The starting design is a 79-residue minibinder that rests its third and fourth helices against its target, glutaredoxin.

Target sequence: MKVTVIGSHLCPDTLYALCKLTEKQADIDFKNLSASLPDLKQYLAVREQNEMYESVRRAGGIGIPYFELEDGTGTLDLNEVLARI

Starting binder: GSRMIDRLIEEFAERYGIPESEVKERVETFAEENGLSLNSARGLMELLRIAVDEVDDDEEAEFLARFFIFALIQYANLN

The predicted pose of the binder on its target:
């Protein structure tokens, strides 16, 4: 199953998520905010438009890693993703 | 005492191999031009959005975006 991960190689939680998804043999599409301007633009669109980020936006936080499944389901919860793959 | 942003400028400069004085000048000038704070996550986040949306020069936009995302990640790791 393909999983899109939006995060950063400088973020420990992102690195942990990539490791766990690799253990489950997920087909990972990693969007790296710290290495790609197009990836950063994709992140900013999700952060601004998605209701799950409302509390993150209110707190001024970054909200990564973010996960998107092939059916368009998005979540900030790695365990939810791991349960579905 | 030193400001958190000064430590972030120093760390960014070291990690990316850019002279510290150059990083400081470019970052502080951009913040001043936009009237936004470098001392809060909200200010850094807004500066990131402006760099991505409004800076036409690709090299400058990329530099600023890399700095502000670096700063926001470090800010999150400390909180």
């Amino acid at each position: 199953m393909k999983v899109t991960v939006i995060g950063s190689h400088l973020c420990p939680d992102t690195l942990y998520a990539l490791c766990k998804l690799t253990e489950k043999q997920a087909d990972i599409d990693f969007k790296n905010l710290s290495a790609s301007l197009p990836d950063l633009k994709q992140y900013l669109a999700v952060r601004e438009q998605n209701e799950m980020y409302e509390s993150v936006r209110r707190a001024g936080g970054i909200g990564i890693p973010y996960f998107e499944l092939e059916d368009g389901t998005g979540t900030l919860d790695l365990n939810e993703v791991l349960a579905r793959i | 005492g030193s400001r958190m942003i000064d430590r972030l400028i120093e760390e960014f400069a070291e990690r990316y191999g850019i002279p510290e004085s150059e990083v400081k000048e470019r970052v502080e000038t951009f913040a001043e031009e936009n009237g936004l704070s470098l001392n809060s996550a909200r200010g850094l986040m807004e500066l990131l959005r402006i760099a991505v949306d409004e800076v036409d020069d690709d090299e400058e936009a990329e530099f600023l975006a890399r700095f502000f995302i670096f700063a926001l990640i470090q800010y999150a790791n400390l909180n």

On binder helix 3, Arg42 hydrogen-bonds to the backbone of target Arg58, Met45 lies against target Arg47, Leu48 meets target Leu40, and Val52 sits among target Leu40, Lys41 and Leu44. On helix 4, Ile69 touches target Leu33, Ser34 and Leu40, Ile73 covers target Leu10, Cys11 and Ile64, and Asn77 reaches target Pro12.

All structures and binding outcomes here come from computation, and none has been measured. Each design is made from the baseline, the best design so far, and compared with it. Residues belong to the binder unless marked as the target's.

Arg15, on helix 1, only grazes target Leu10. After R15F, how well does the binder bind?

Less well than before, by prediction. Phe15 settles against target Leu10, and Leu72 picks up target Ile62. These added contacts do not explain the decline, and the starting design remains the baseline.

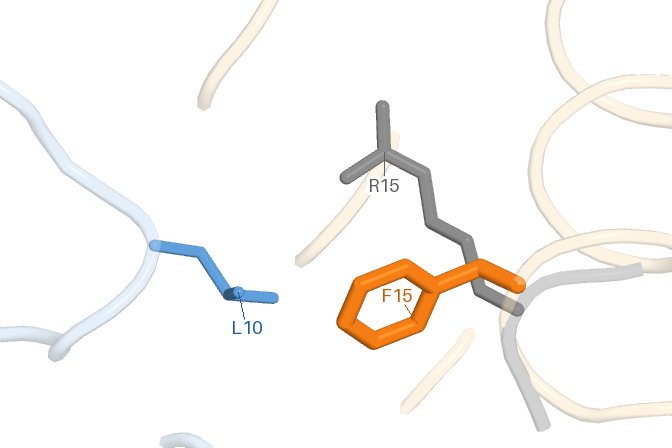
R15F beside target Leu10, with the old side chain gray, the new one orange and the target blue. Each close-up shows one of several predicted models, with close polar atoms joined by dashes; the text counts only contacts that most of the models share.

Val52 touches target Leu40, Lys41 and Leu44, while Ile69 touches target Leu33, Ser34 and Leu40. How does V52S+I69G compare with the baseline in affinity?

It is predicted to fall far short, and no reliable pose emerges. Both changes strip nonpolar bulk from around target Leu40, which probably undermines a hydrophobic anchor, though their effects cannot be separated.

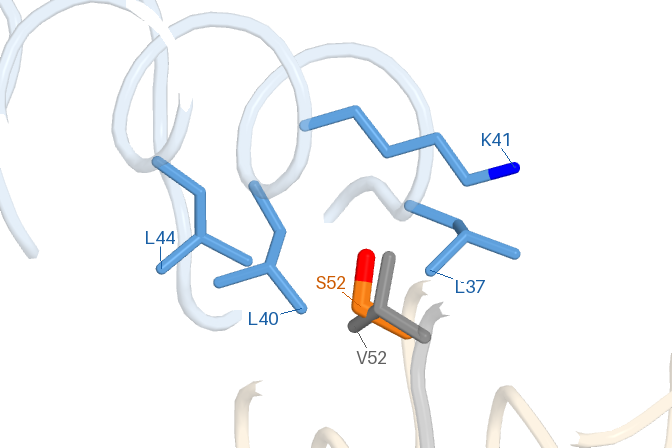
V52S with target Leu37, Leu40, Lys41 and Leu44.

Arg49, on helix 3, makes only faint contact with target Leu44 and Glu48. Does R49K make the binder stick better?

Yes, predicted binding improves greatly, and this becomes the baseline. Lys49 lies against target Glu48 and forms a salt bridge with it, despite the nearby positive charge of target Arg47. Elsewhere, Leu72 gains target Ile62 and Ile73 loses target Ile64. Since the charge is unchanged, the shorter lysine probably places it better.

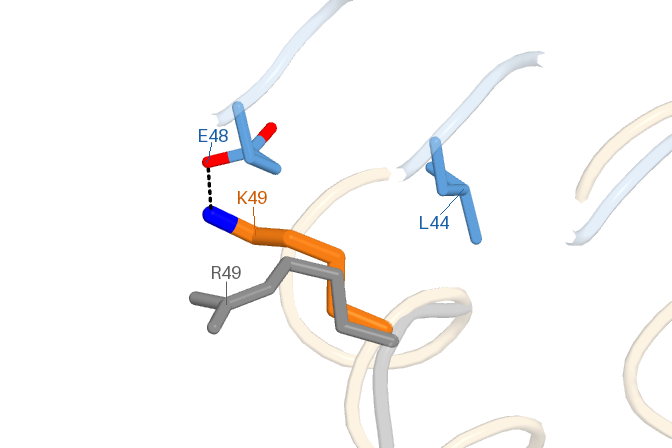
R49K with target Leu44 and Glu48.

Arg42 hydrogen-bonds to the backbone of target Arg58 and leans on target Gly60. Were the binder to carry R42H, how would it fare?

It is expected to be on par with the baseline, which is kept. His42 loses the hydrogen bond and merely brushes target Gly60, suggesting that arginine's contacts with this stretch contribute little.

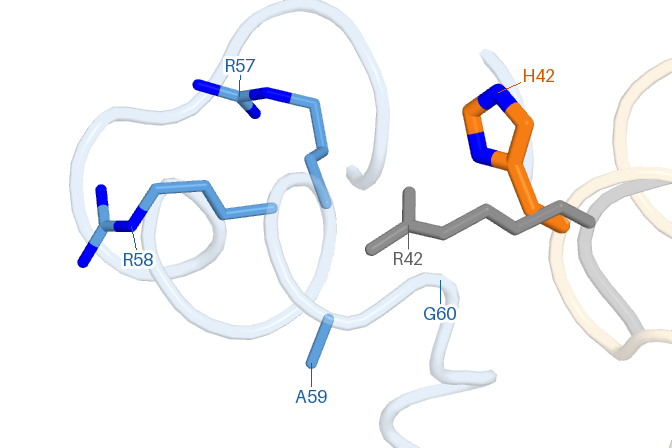
R42H with target Arg57, Arg58, Ala59 and Gly60.

Met45 lies along target Arg47. How well does the binder bind after M45R?

Far less well, the prediction says. The binder shifts, and Arg45 meets target Gly60. Tyr16 gains packing and a hydrogen bond at target Ser34, and Glu62 reaches target Leu37, but Arg42 loses its hydrogen bond and Leu48 leaves target Leu40. Repulsion between the new arginine and target Arg47 may drive the rearrangement.

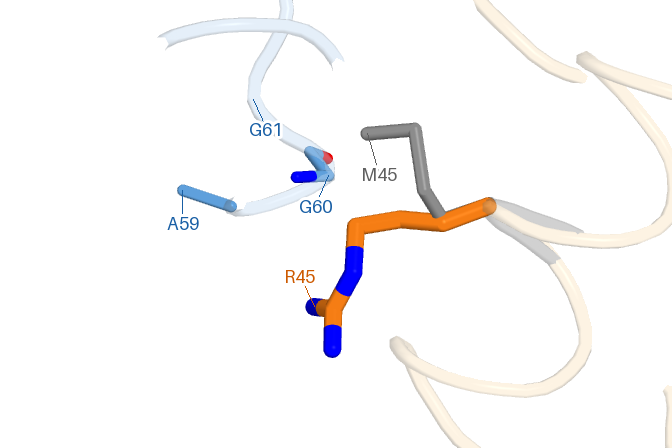
M45R with target Ala59, Gly60 and Gly61, the old binder laid onto the new pose.

Ile73 now rests on target Leu10, and Asn77 skims target Leu10 and Pro12. How does the affinity of I73M+N77M compare with the baseline's?

The computed affinity falls far below it. Met73 reaches target Leu10, Cys11, Ile62 and Ile64, while Met77 finds no lasting contact. Touching more residues need not mean fitting better: flexible methionine may cost more to hold in place than isoleucine, although either change could be responsible.

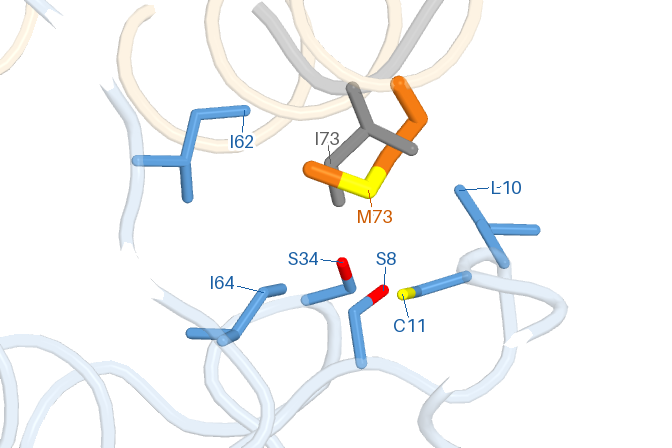
I73M with target Leu10, Cys11, Ile62 and Ile64.

Glu10, on helix 1, has no consistent contact with the target. Does E10S make the binder hold on more tightly?

No, predicted binding stays roughly where it was, and the change is not kept. Ser10 is also clear of the interface, which likely explains the indifference.

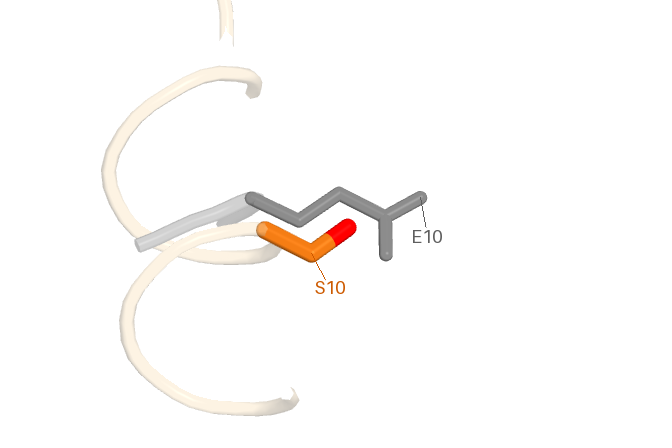
E10S, with no target residue near enough to be drawn.

Leu48 sits against target Leu40. How would the binder fare with L48F?

It is modelled as far worse than the baseline. Phe48 touches target Leu40 and Leu44, and Phe70 gains target Leu10, but Lys49 no longer packs against target Glu48. The ring may be too bulky here, disturbing its neighbor's fit.

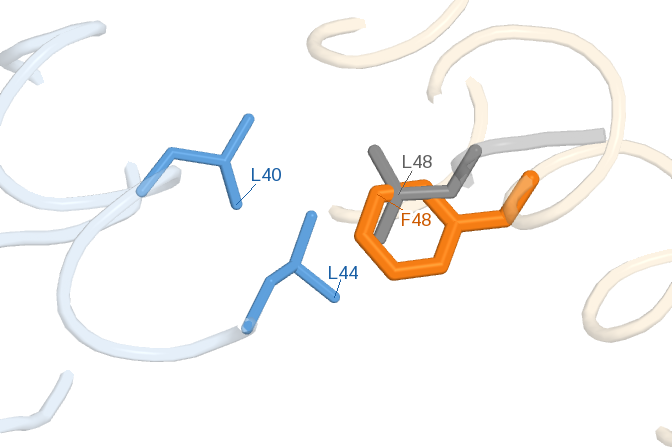
L48F with target Leu40 and Leu44.

Arg42 engages target Arg58 and Gly60, and Met45 rests on target Arg47. After R42E+M45N, how well does the binder bind?

Much less well, by prediction. Glu42 has no stable partner, Asn45 hydrogen-bonds to target Arg47, and Ala41 gains target Gly60. Because R42H gives up similar contacts harmlessly, suspicion falls on the lost methionine packing or the new negative charge, but neither is tested alone.

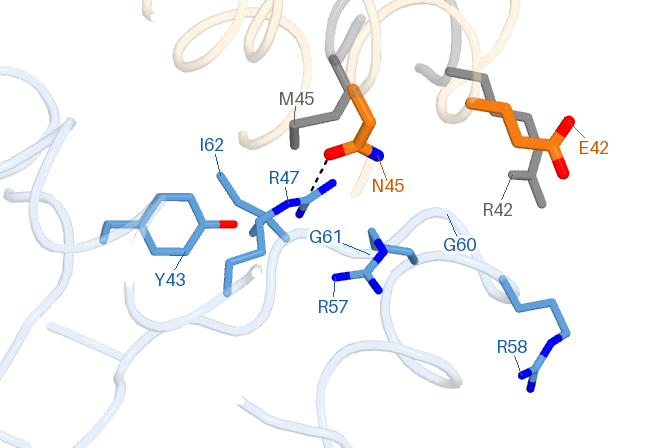
R42E+M45N with target Arg47, Arg57, Arg58 and Gly60.

On helix 4, Ile69 contacts target Leu33 and Leu40, while Asn77 hardly reaches target Leu10 and Pro12. How does I69V+N77Q compare in affinity?

It is predicted to outperform the baseline, and both changes are carried forward. Val69 keeps both leucine contacts, Gln77 rests on target Pro12, and Ile73 regains target Cys11 and Ile64. A smaller nonpolar residue and a longer amide may together seat the helix better.

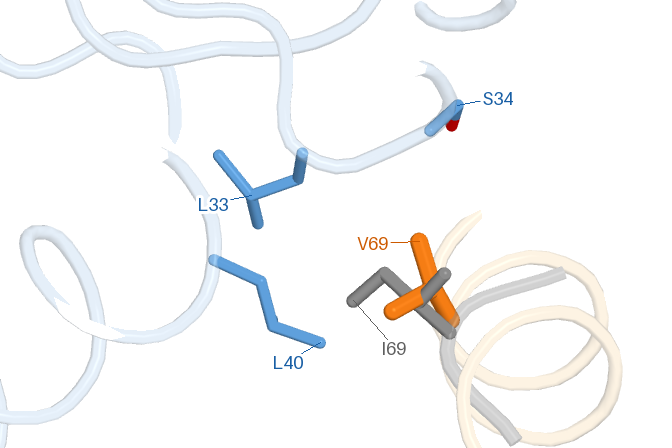
I69V with target Leu33, Ser34 and Leu40.

With Val69 against target Leu33 and Leu40, and Gln77 against target Pro12, does V69T+Q77F make the binder stick better?

No, it makes predicted binding much worse. Thr69 keeps target Leu33 but loses target Leu40, while Phe77 still meets target Pro12. Threonine swaps a methyl for a hydroxyl, plausibly a poor match for two leucines, though the large ring at position 77 may share the blame.

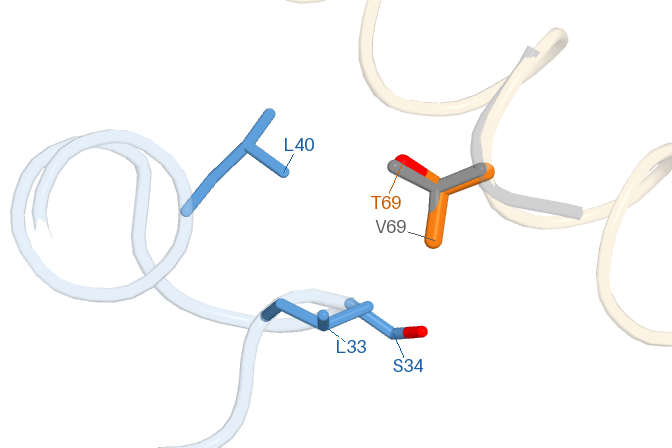
V69T with target Leu33, Ser34 and Leu40.

Neither Ala61 nor Arg66, both on helix 4, keeps in contact with the target. Were the binder to carry A61L+R66N, how would it fare?

It is expected to bind better, and it becomes the baseline. Leu61 reaches target Leu37 and Asn66 brushes target Ser34, although Val69 loses its contacts with target Leu33 and Leu40. The leucine pairing plausibly extends the hydrophobic interface, but removing the arginine may also help.

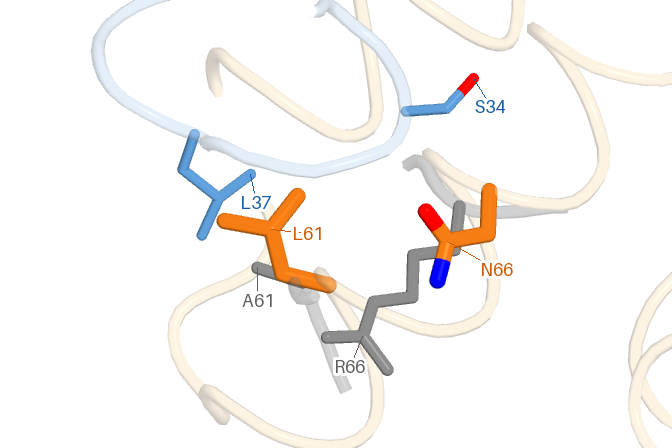
A61L+R66N with target Ser34 and Leu37.

In this baseline, Arg15 lies on target Leu10 and Leu48 on target Leu40. How well does the binder bind after R15I+L48S?

Predicted binding is far weaker, and the binder cannot be placed with confidence. A small polar serine probably leaves target Leu40 without a nonpolar partner, though a contribution from Ile15 cannot be excluded.

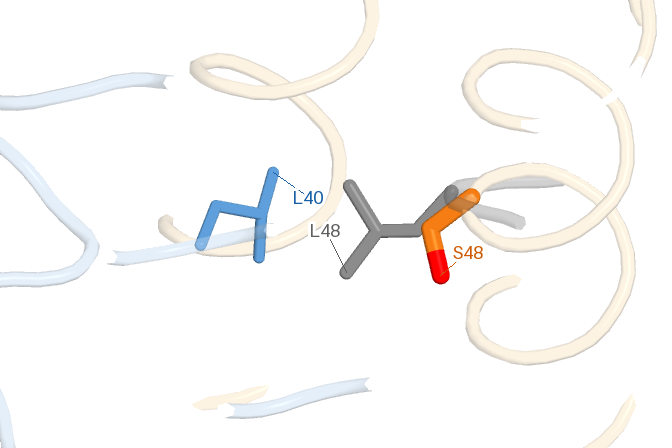
L48S with target Leu40.

Arg15 rests against target Leu10, which Phe70 only skims. How does R15E+F70N compare with the baseline in affinity?

The two match closely in the prediction, so the baseline stands. Glu15 drops out of contact, Asn70 still skims target Leu10, and Met45 loses a contact with target Ile62. Neither original side chain appears essential.

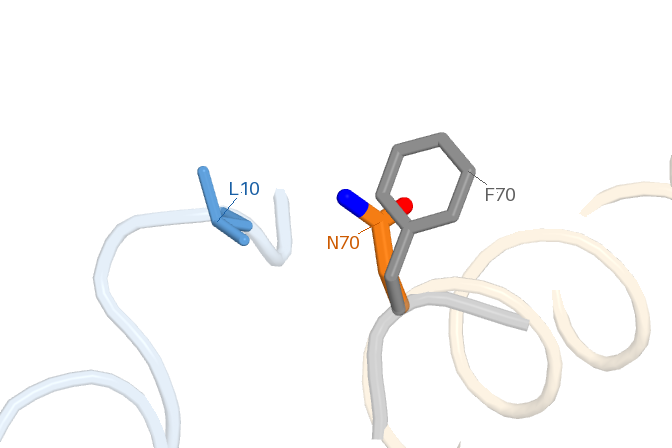
F70N with target Leu10.

Leu61 meets target Leu37, and Ile73 covers target Leu10, Cys11 and Ile64. Does L61R+I73L tighten the binder's grip?

No, computed binding is much worse. Arg61 still touches target Leu37, and Leu73 adds target Ile62 to the old contacts, while Leu72 loses that same residue. A charge beside a nonpolar patch, altered branching at position 73, or both could account for the drop.

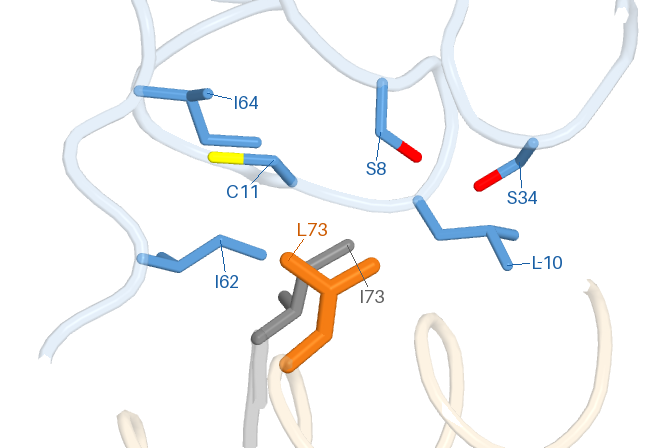
I73L with target Leu10, Cys11, Ile62 and Ile64.

Arg3, in a loop, has no regular target contact, and Ala41, on helix 3, just reaches target Gly60 and Gly61. How would the binder fare with R3K+A41S?

It is expected to be level with the baseline, and neither change is kept. Lys3 stays out of contact, while Ser41 hydrogen-bonds to the backbone of target Gly60. That bond may merely replace one to water.

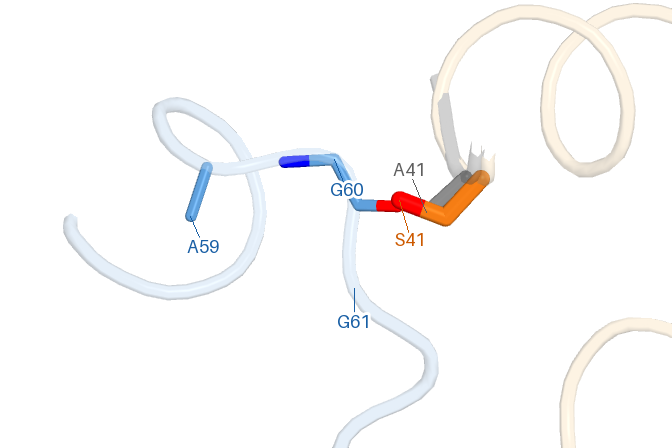
A41S with target Ala59, Gly60 and Gly61.

Arg42 contacts target Arg58 and Gly60, and Ile73 sits on target Leu10, Cys11 and Ile64. After R42F+I73Y, how well does the binder bind?

Far less well, as modelled. Phe42 makes no lasting contact. Tyr73 hydrogen-bonds to the backbone of target Leu10 and touches target Leu10, Cys11 and Pro12, but no longer target Ile64. Since position 42 tolerates histidine, an oversized tyrosine is the likelier cause, though it is not isolated.

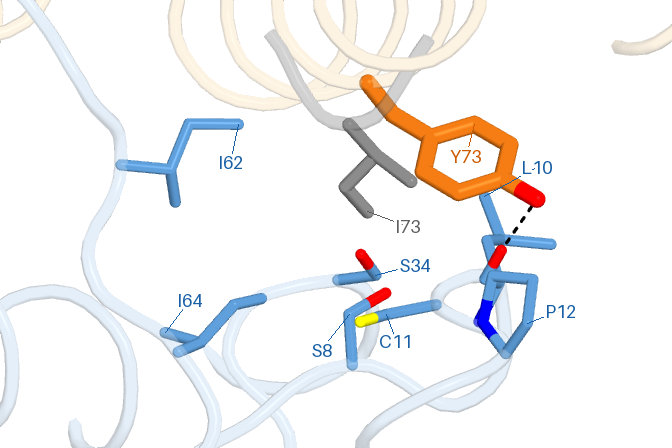
I73Y with target Leu10, Cys11, Pro12 and Ile64.

Met45 spans target Arg47 and Ile62, and Val52 nestles among target Leu40, Lys41 and Leu44. How does M45N+V52W compare in affinity?

It is predicted to fall short of the baseline, and the binder moves. Asn45 hydrogen-bonds to target Arg47 and the backbone of target Gly61, and touches target Arg57. Trp52 lies across target Lys41, Leu44, Ala45 and Glu48. Leu48 trades target Leu40 for target Leu44 and Arg47, and Leu61 loses target Leu37. The new bonds apparently fail to repay the lost leucine contacts.

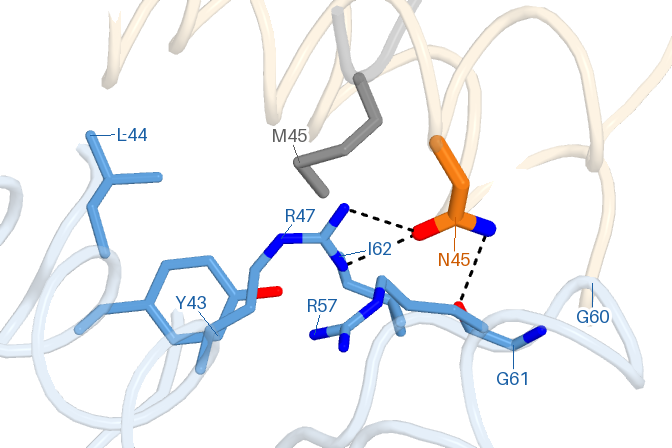
M45N with target Arg47, Arg57, Gly61 and Ile62.

Leu61 rests on target Leu37, and Phe70 grazes target Leu10. Does L61F+F70Y make the binder stick better?

No, predicted binding worsens. Phe61 keeps the contact with target Leu37, and Tyr70 has no steady partner. Leucine may suit this spot better than a rigid ring, but the contacts offer little explanation.

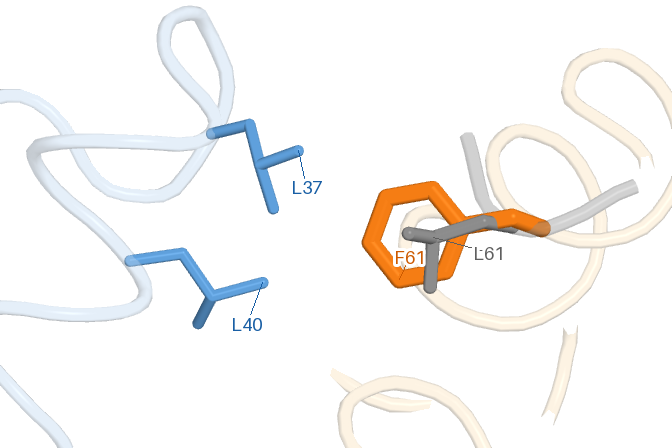
L61F with target Leu37 and Leu40.

The best design overall carries R49K+A61L+R66N+I69V+N77Q. It is predicted to bind far better than the start, with a confidently modelled interface.

Final binder: GSRMIDRLIEEFAERYGIPESEVKERVETFAEENGLSLNSARGLMELLKIAVDEVDDDEELEFLANFFVFALIQYAQLN

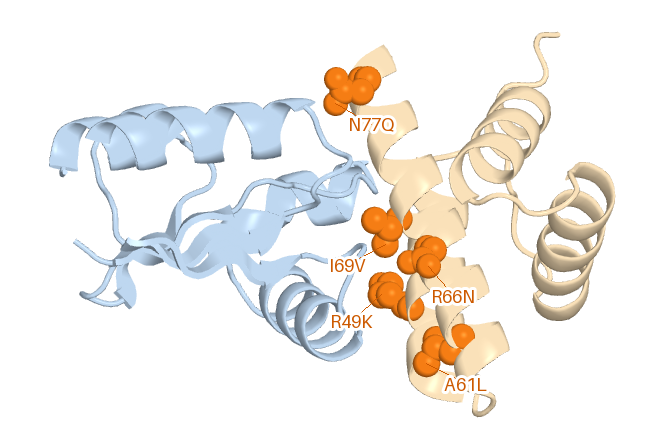
The final complex, with the target pale blue, the binder pale orange and the side chains that differ from the start as orange spheres.

For this target, the predictions favor moderately sized aliphatic side chains over the target's Leu37, Leu40 and Leu44, supplied by binder Leu61, Leu48 and Val52. Alongside them, they favor lysine at position 49 to pair with target Glu48, the only gain traced to a single change, and uncharged methionine at 45 against target Arg47 and Ile62. On the target's loops, they favor Ile73 against target Leu10, Cys11 and Ile64, with Leu72 on target Ile62 and Gln77 on target Pro12. The gain with Gln77 is shared with Val69, and that with Leu61 is shared with Asn66.

The predictions disfavor arginine at 45 and phenylalanine at 15 or 48. On the weaker evidence of paired changes, they also discourage serine at 48 or 52, tryptophan at 52, asparagine at 45, glycine or threonine at 69, arginine or phenylalanine at 61, methionine or phenylalanine at 77, and every replacement tried for Ile73. Positions 3, 10, 41, 42 and 70 each accept at least one substitute. Overall, the predictions reward a close nonpolar fit and a well-placed salt bridge more than extra bulk or extra hydrogen bonds.